# A nanobody on the helices of a transposase

Our starting design was a 121-residue nanobody sitting against a helical surface of a transposase from Cyanophyceae.

Target sequence: MSEATLSISITELIPMLTAIAERNWEKFKEVEKQFVTKHGVEAWEEFFAFRLKPALDKDSDRWLLIQWCSQGIKSIKTVA

Starting nanobody: QVQLVESGGGMVQPGGSLRLSCAASGFISRFSYLSWVRRAPGKGPEWVSVIELLDGLDSYADSVEGRFTISRDNAKNTLYLQMNSLKPEDTALYYCARLSPTSLGGKYDYWGQGTQVTVSS

This is the structural model for those sequences.
């Protein structure tokens, strides 16, 4: 892992942790969108699993999971 | 391509139990979330339960907590929903769905066809 890659990870991790600590779903969505736009979906999946998720306590992890489940309901396709 | 196929639905009496299965095929990343979502007659979709594939953290809607249990058999690539103490309000079409952690506020990006659960006397 290069020093530049490590520096980028720290820079992007802090705003996400801050949003989660504040229970601020709108801010978290904005930071996630910026990450995905900049680095892509595969990078987000790895970053979430190996950098963000290990930094969360159980309550924060569950809160985030509940937010995704609740918001995802609005994206459900209508089945004819 | 990911394919999800639900099974195990049926008719049961109130207080009964039922176990739903969701067979997954195709490539499912271990970073994925698998969930159960239901749609009752005349109502919109309702999230029921979710499990993280990486470490097994689960969560439940308040309406089912304590009665339903989500689980997964990694060897069979199959998701389960054990439904106990069933009530008439649990009557719904139950879907298995993959929740993407990258969907800018959560998206269910793969769906099964659903399996019907009917709870009545």
């Amino acid at each position: 892992m290069s020093e530049a890659t490590l520096s980028i990870s720290i820079t992007e991790l802090i705003p996400m942790l801050t949003a989660i600590a504040e229970r601020n779903w709108e801010k978290f969505k904005e930071v996630e969108k910026q990450f995905v736009t900049k680095h892509g979906v595969e990078a987000w999946e790895e970053f979430f699993a190996f950098r963000l998720k290990p930094a969360l306590d159980k309550d924060s992890d569950r809160w985030l999971l509940i937010q995704w489940c609740s918001q995802g309901i609005k994206s459900i396709k209508t089945v004819a | 391509q990911v394919q999800l196929v639900e099974s195990g639905g049926g008719m049961v009496q109130p207080g009964g139990s039922l176990r739903l299965s969701c067979a997954a095929s195709g490539f499912i990343s271990r970073f994925s979330y698998l969930s159960w979502v239901r749609r009752a007659p005349g109502k919109g979709p309702e999230w029921v339960s979710v499990i993280e594939l990486l470490d097994g953290l689960d969560s439940y809607a308040d309406s089912v907590e304590g009665r339903f249990t989500i689980s997964r058999d990694n060897a069979k690539n199959t998701l389960y929903l054990q439904m106990n103490s069933l009530k008439p309000e649990d009557t719904a079409l139950y879907y298995c769905a993959r929740l993407s952690p990258t969907s800018l506020g959560g998206k269910y990006d793969y769906w099964g066809q659903g399996t019907q659960v009917t709870v009545s006397s």

Every structure, and every verdict on binding, came from computation rather than measurement. Numbering runs sequentially along each chain, not by an antibody scheme.

The binder's CDR1 laid Phe31 and Tyr33 on a largely hydrophobic patch, while CDR2 faced target Lys53 and Asp61. CDR3 stretched from target Glu32 to the helix carrying Trp68, and framework side chains covered target Ile73 and Ile76. Each variant was compared with its parent, the best design up to that point.

## CDR3 along the target's Trp68 helix

Honestly, the p.Gly106Gln mutant looked like a wash in the prediction. Glycine had only grazed target Trp68, Gly72 and Ser75, and glutamine found no lasting partner. Neighbouring contacts shifted, but the parent stayed.

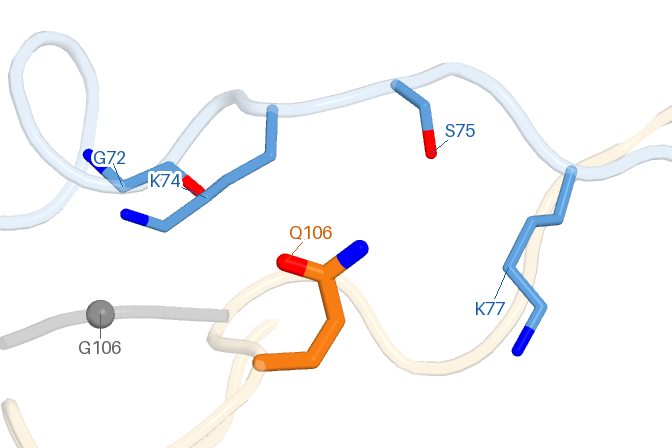
The p.Gly106Gln site, with the old binder overlaid on the new pose: old residue gray, new orange, and target Gly72, Lys74, Ser75 and Lys77 blue. These views use one predicted model apiece and draw its polar contacts as dashes; some don't hold up in repeat predictions, and the text doesn't count them.

The p.Leu99Asn variant's predicted binding paralleled the parent's. Leucine had rested against target Trp68 and Cys69, which asparagine hardly reached. Perhaps that packing was worth little, or new contacts elsewhere compensated. Leucine stayed.

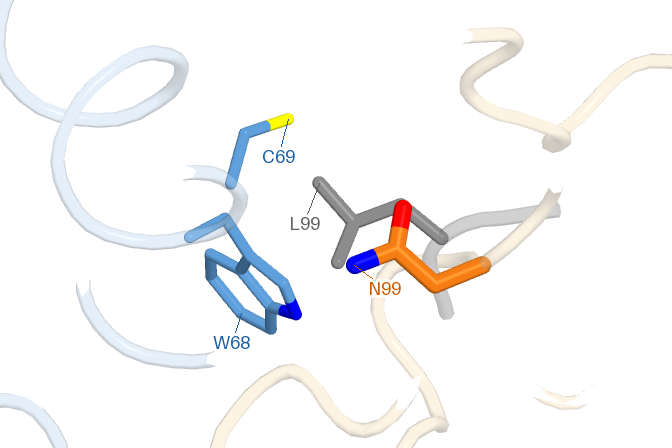
The p.Leu99Asn site beside target Trp68 and Cys69.

Making p.Lys107Gln was predicted to improve binding greatly. Lysine had held no stable contact, whereas glutamine lay against target Trp68 and Gly72 and hydrogen-bonded to Ser75. Binder residues 101 to 103 also gained contacts, so the neutral amide may have helped seat the whole loop. This became the parent.

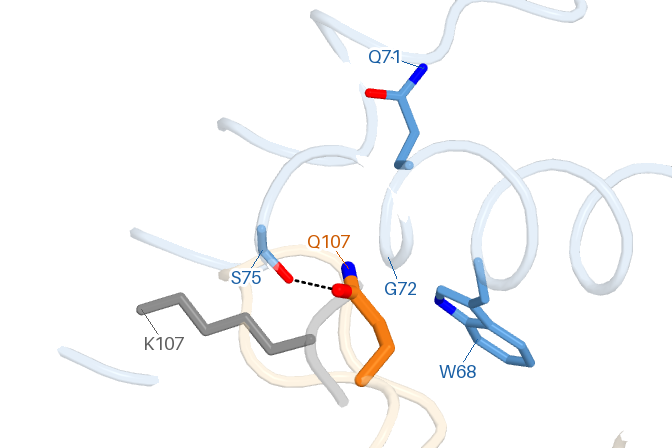
The p.Lys107Gln site with target Trp68, Gln71, Gly72 and Ser75.

For p.Tyr108Val, the computed consequence was a large loss. Tyrosine had covered target Cys69, Gly72, Ile73 and Ile76 and hydrogen-bonded to the Cys69 backbone. Valine is presumably too short for that job, though the variant could not be placed reliably enough to read its contacts.

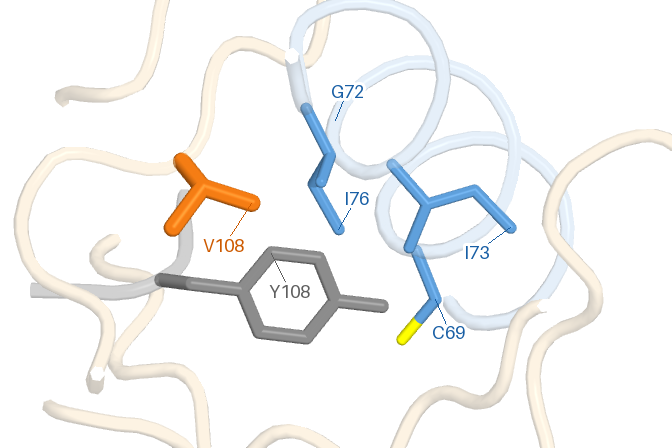
The p.Tyr108Val site with target Cys69, Gly72, Ile73 and Ile76.

## CDR3 and the target's glutamates

Next, p.Ser100Arg versus the parent: stronger, by prediction. Serine had lacked a consistent partner, while the long, positive arginine reached target Glu45 and formed a salt bridge, the likely source of the gain. The mutation was carried forward.

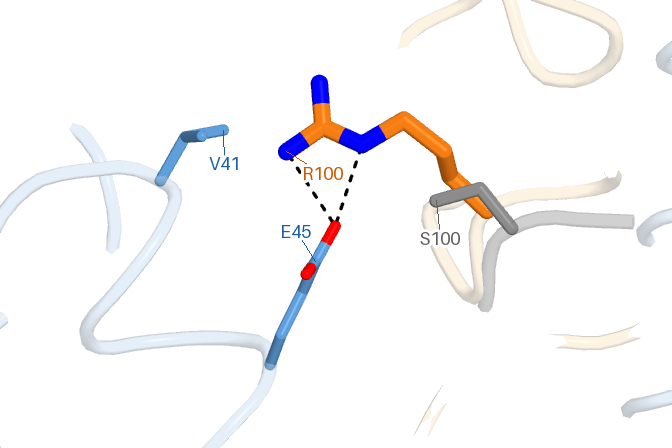
The p.Ser100Arg site with target Val41 and Glu45.

With p.Arg100Leu + p.Ser103Leu, the nanobody was expected to bind far less tightly. The salt bridge disappeared. Binder Ser103 had nestled against target Trp25, Phe28 and Lys29 and hydrogen-bonded to Glu32, whereas leucine merely brushed Glu32 and Val41. Both mutations removed polar interactions, so we cannot divide the blame.

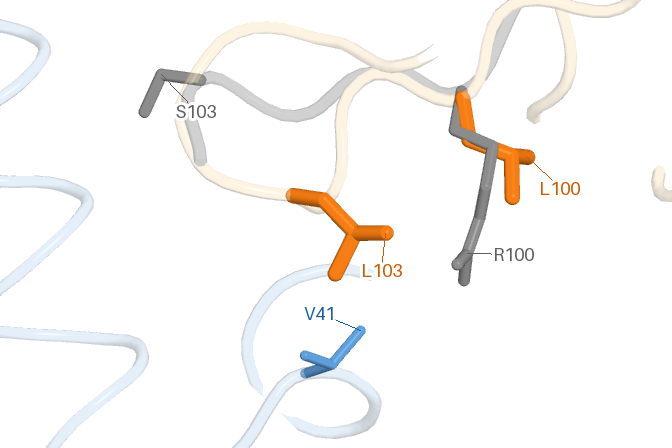
The p.Arg100Leu + p.Ser103Leu sites with target Val41, the old binder overlaid on the new pose.

## CDR2 and the CDR3 flank

Honestly, p.Glu52Ser + p.Gln107Tyr looked like an improvement in modelled binding. Serine gave up a salt bridge to target Lys53, but also removed a negative charge near target Asp61. Tyrosine traded glutamine's hydrogen bond for broad contact with target Trp68, Gln71, Gly72 and Ser75. Less repulsion or more packing could explain the gain, and both mutations entered the parent.

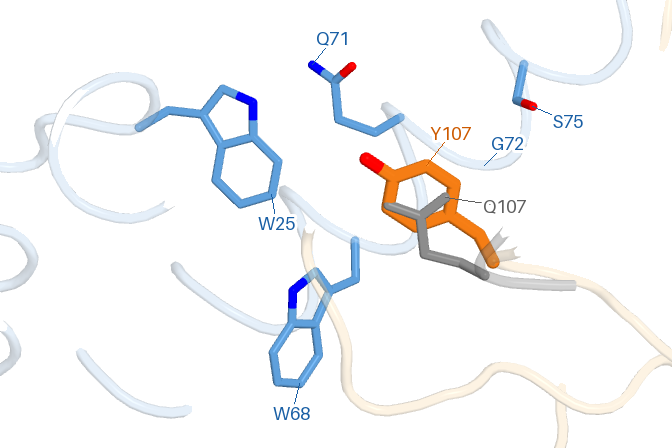
The p.Gln107Tyr site with target Trp68, Gln71, Gly72 and Ser75.

The p.Leu57Arg variant underperformed that parent in predicted binding. Leucine had leaned on target Lys58, Asp61 and Arg62; remember that charged residues offer carbon surfaces too. Arginine made a salt bridge with Asp61 but came close to the target's positive Lys53. Repulsion and lost packing may have outweighed the bridge.

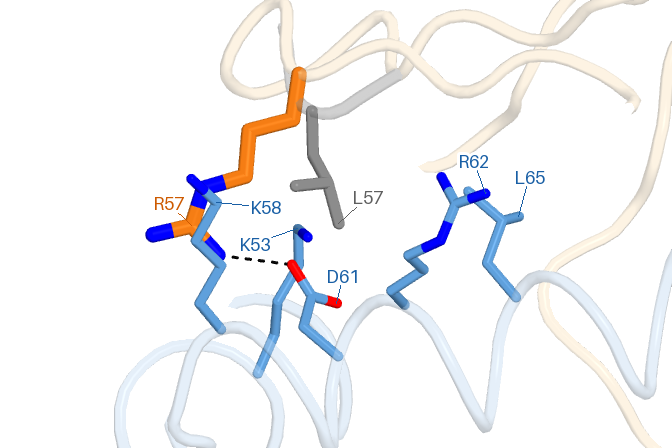
The p.Leu57Arg site among target Lys53, Lys58, Asp61 and Arg62.

Introducing p.Pro101Leu + p.Tyr107Glu was predicted to compromise binding. Leucine kept proline's contacts with target Phe48 and Trp68 but lost the backbone hydrogen bond to Trp44. Glutamate held on to none of tyrosine's partners. Either loss could have mattered.

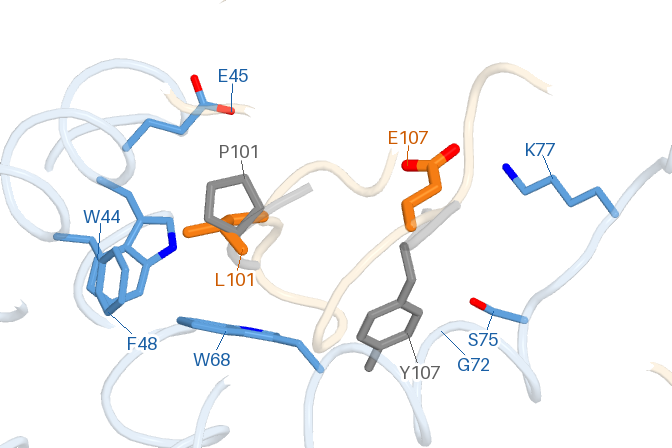
The p.Pro101Leu + p.Tyr107Glu sites with target Trp44, Phe48, Trp68, Gly72 and Ser75.

For p.Tyr107Leu, the computed effect on complex formation was a loss. Leucine still touched target Trp68, Gln71 and Gly72, but no longer Ser75. Hydrophobic bulk alone apparently could not replace tyrosine on this partly polar surface.

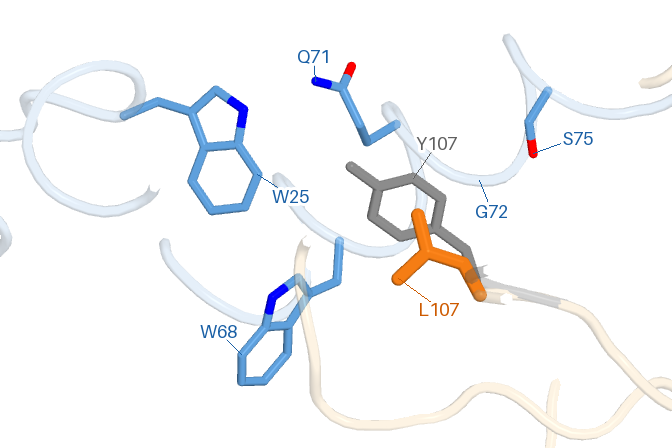
The p.Tyr107Leu site with target Trp68, Gln71, Gly72 and Ser75.

## Around the target's Trp44, Arg62 and Trp68

Now p.Asp58Thr + p.Pro101Phe against the parent: much weaker in the prediction. Threonine preserved the backbone hydrogen bond to target Arg62. Phenylalanine contacted target Trp44, Phe48 and Trp68, but proline's backbone bond to Trp44 was gone, as were the hydrogen bonds of neighbouring binder Thr102. The large ring may have displaced the loop, although it was never tested alone.

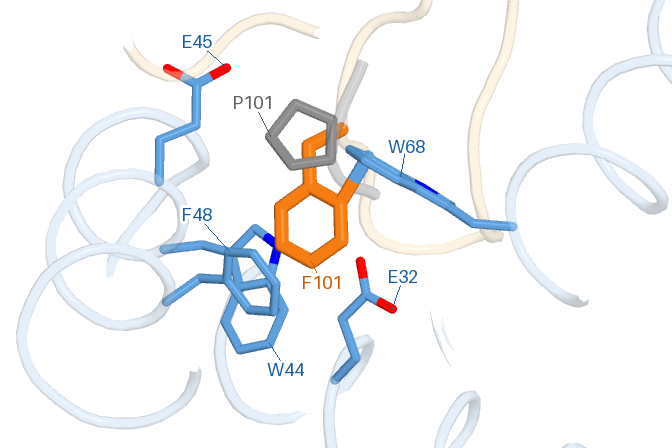
The p.Pro101Phe site with target Trp44, Phe48 and Trp68.

With p.Asp58Trp + p.Thr102Phe, the binder was expected to hold less tightly. Again the backbone bond to target Arg62 survived. Threonine's hydrogen bonds to target Glu32 and Trp68 gave way to phenylalanine packing against Val36, Val41 and Trp44. That was plausibly a poor trade, though the new tryptophan may have contributed.

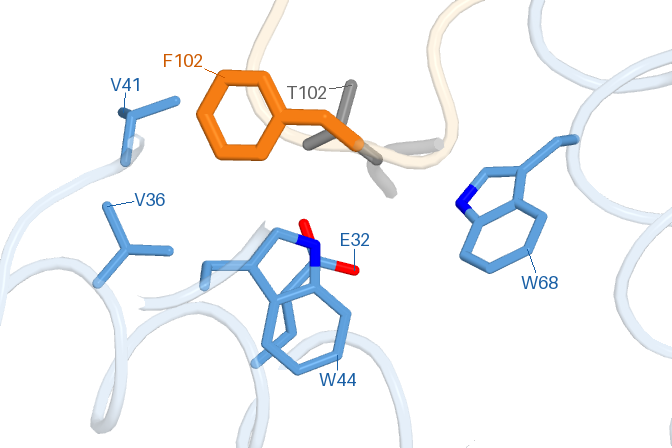
The p.Thr102Phe site with target Glu32, Val36, Val41, Trp44 and Trp68.

Frankly, the p.Tyr107Arg mutant looked like a tie in predicted binding. Arginine covered less of the helix than tyrosine, but stayed against target Trp68 and hydrogen-bonded to the backbone of Trp68 and Gln71. Those bonds may have offset the lost packing. The parent kept tyrosine.

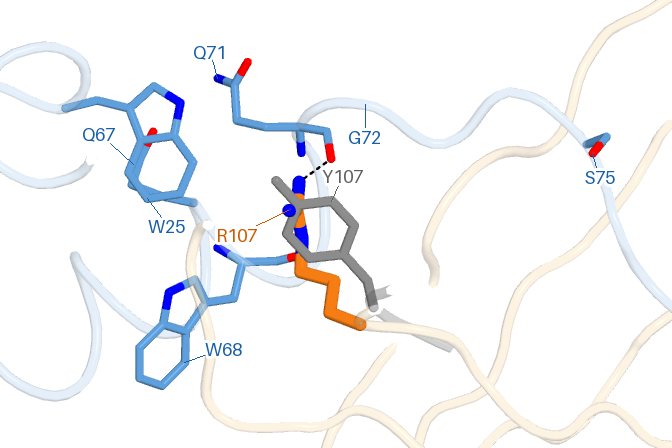
The p.Tyr107Arg site with target Trp68, Gln71, Gly72 and Ser75.

The p.Leu99Tyr variant's modelled binding fell far short of the parent's. Tyrosine kept leucine's contact with target Trp68, bonded to its backbone and reached Cys69. Yet binder Tyr33 and Thr102 lost contacts with Trp68, and the framework contacts rearranged. Since asparagine had been tolerated here in the starting design, excess size seemed the likely trouble.

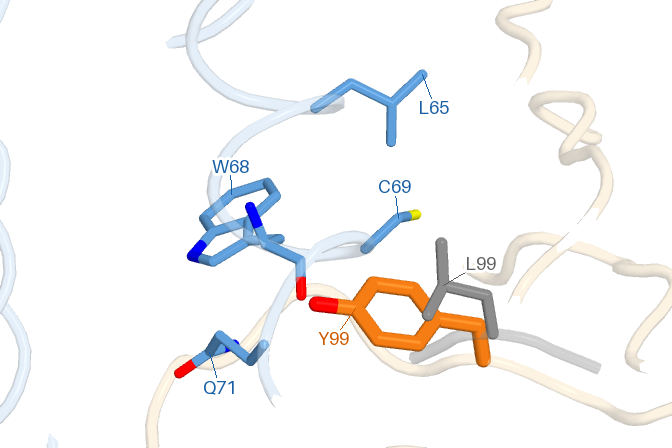
The p.Leu99Tyr site with target Leu65, Trp68, Cys69 and Gln71.

Making p.Thr102Ile + p.Tyr107Leu was expected to impair binding. Isoleucine met target Val41 and Trp44 but lost threonine's hydrogen bonds, while leucine retained only target Gln71 and Gly72. Because p.Tyr107Leu had already fared worse alone, isoleucine's share remained unclear.

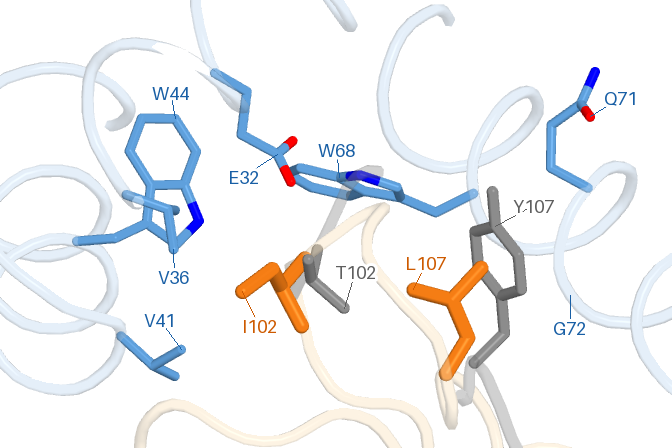
The p.Thr102Ile + p.Tyr107Leu sites with target Glu32, Val41, Trp44, Trp68, Gln71 and Gly72.

For p.Leu57Ser + p.Pro101Ala, the predicted result was a large loss. Serine replaced leucine's packing with hydrogen bonds to target Lys53 and Asp61, and alanine kept proline's contacts. Those local changes hardly explained so steep a drop. Binder Asp58 and Thr102 did lose backbone hydrogen bonds to the target, so perhaps both loops sat less well.

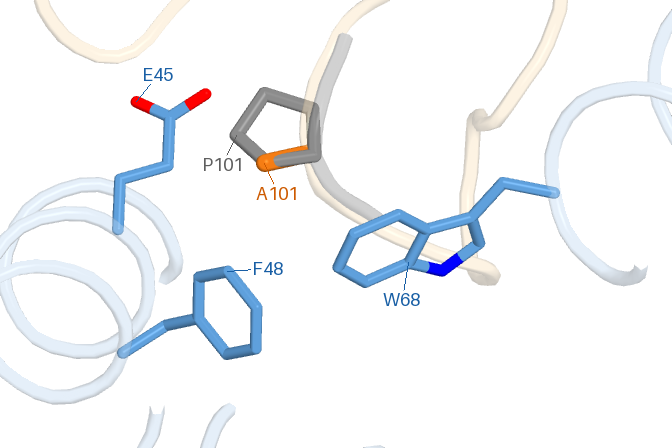
The p.Pro101Ala site with target Glu45, Phe48 and Trp68.

## The whole interface

The best design in the series carried p.Glu52Ser + p.Ser100Arg + p.Lys107Tyr. It was predicted to bind far better than the start, with a confidently modelled interface.

Final nanobody: QVQLVESGGGMVQPGGSLRLSCAASGFISRFSYLSWVRRAPGKGPEWVSVISLLDGLDSYADSVEGRFTISRDNAKNTLYLQMNSLKPEDTALYYCARLRPTSLGGYYDYWGQGTQVTVSS

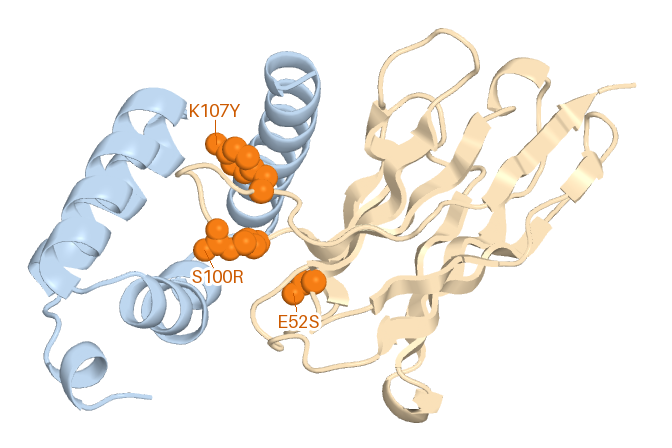
The final complex, with the target pale blue, the binder pale orange and side chains that differ from the start as orange spheres.

So what did this target want? The predictions favored a hydrophobic centre, with binder Tyr33, Leu99 and Pro101 around target Trp68, Phe31 on the adjoining patch, and Tyr108 and the framework over target Ile73. Beside it, they favored arginine at binder position 100, opposite target Glu45, and small hydrogen-bonding residues at 102 and 103, opposite target Glu32. Position 107 did best with tyrosine or arginine, both large, with a flat group and a polar end. In CDR2, they favored leucine at 57 and, on paired evidence only, serine at 52.

They argued against shrinking binder Tyr108 to valine, crowding position 99 with tyrosine, or placing arginine at 57 near target Lys53. Replacing Pro101, or putting hydrophobic bulk at 102 or 103, also looked best avoided, although each was tested only alongside another mutation.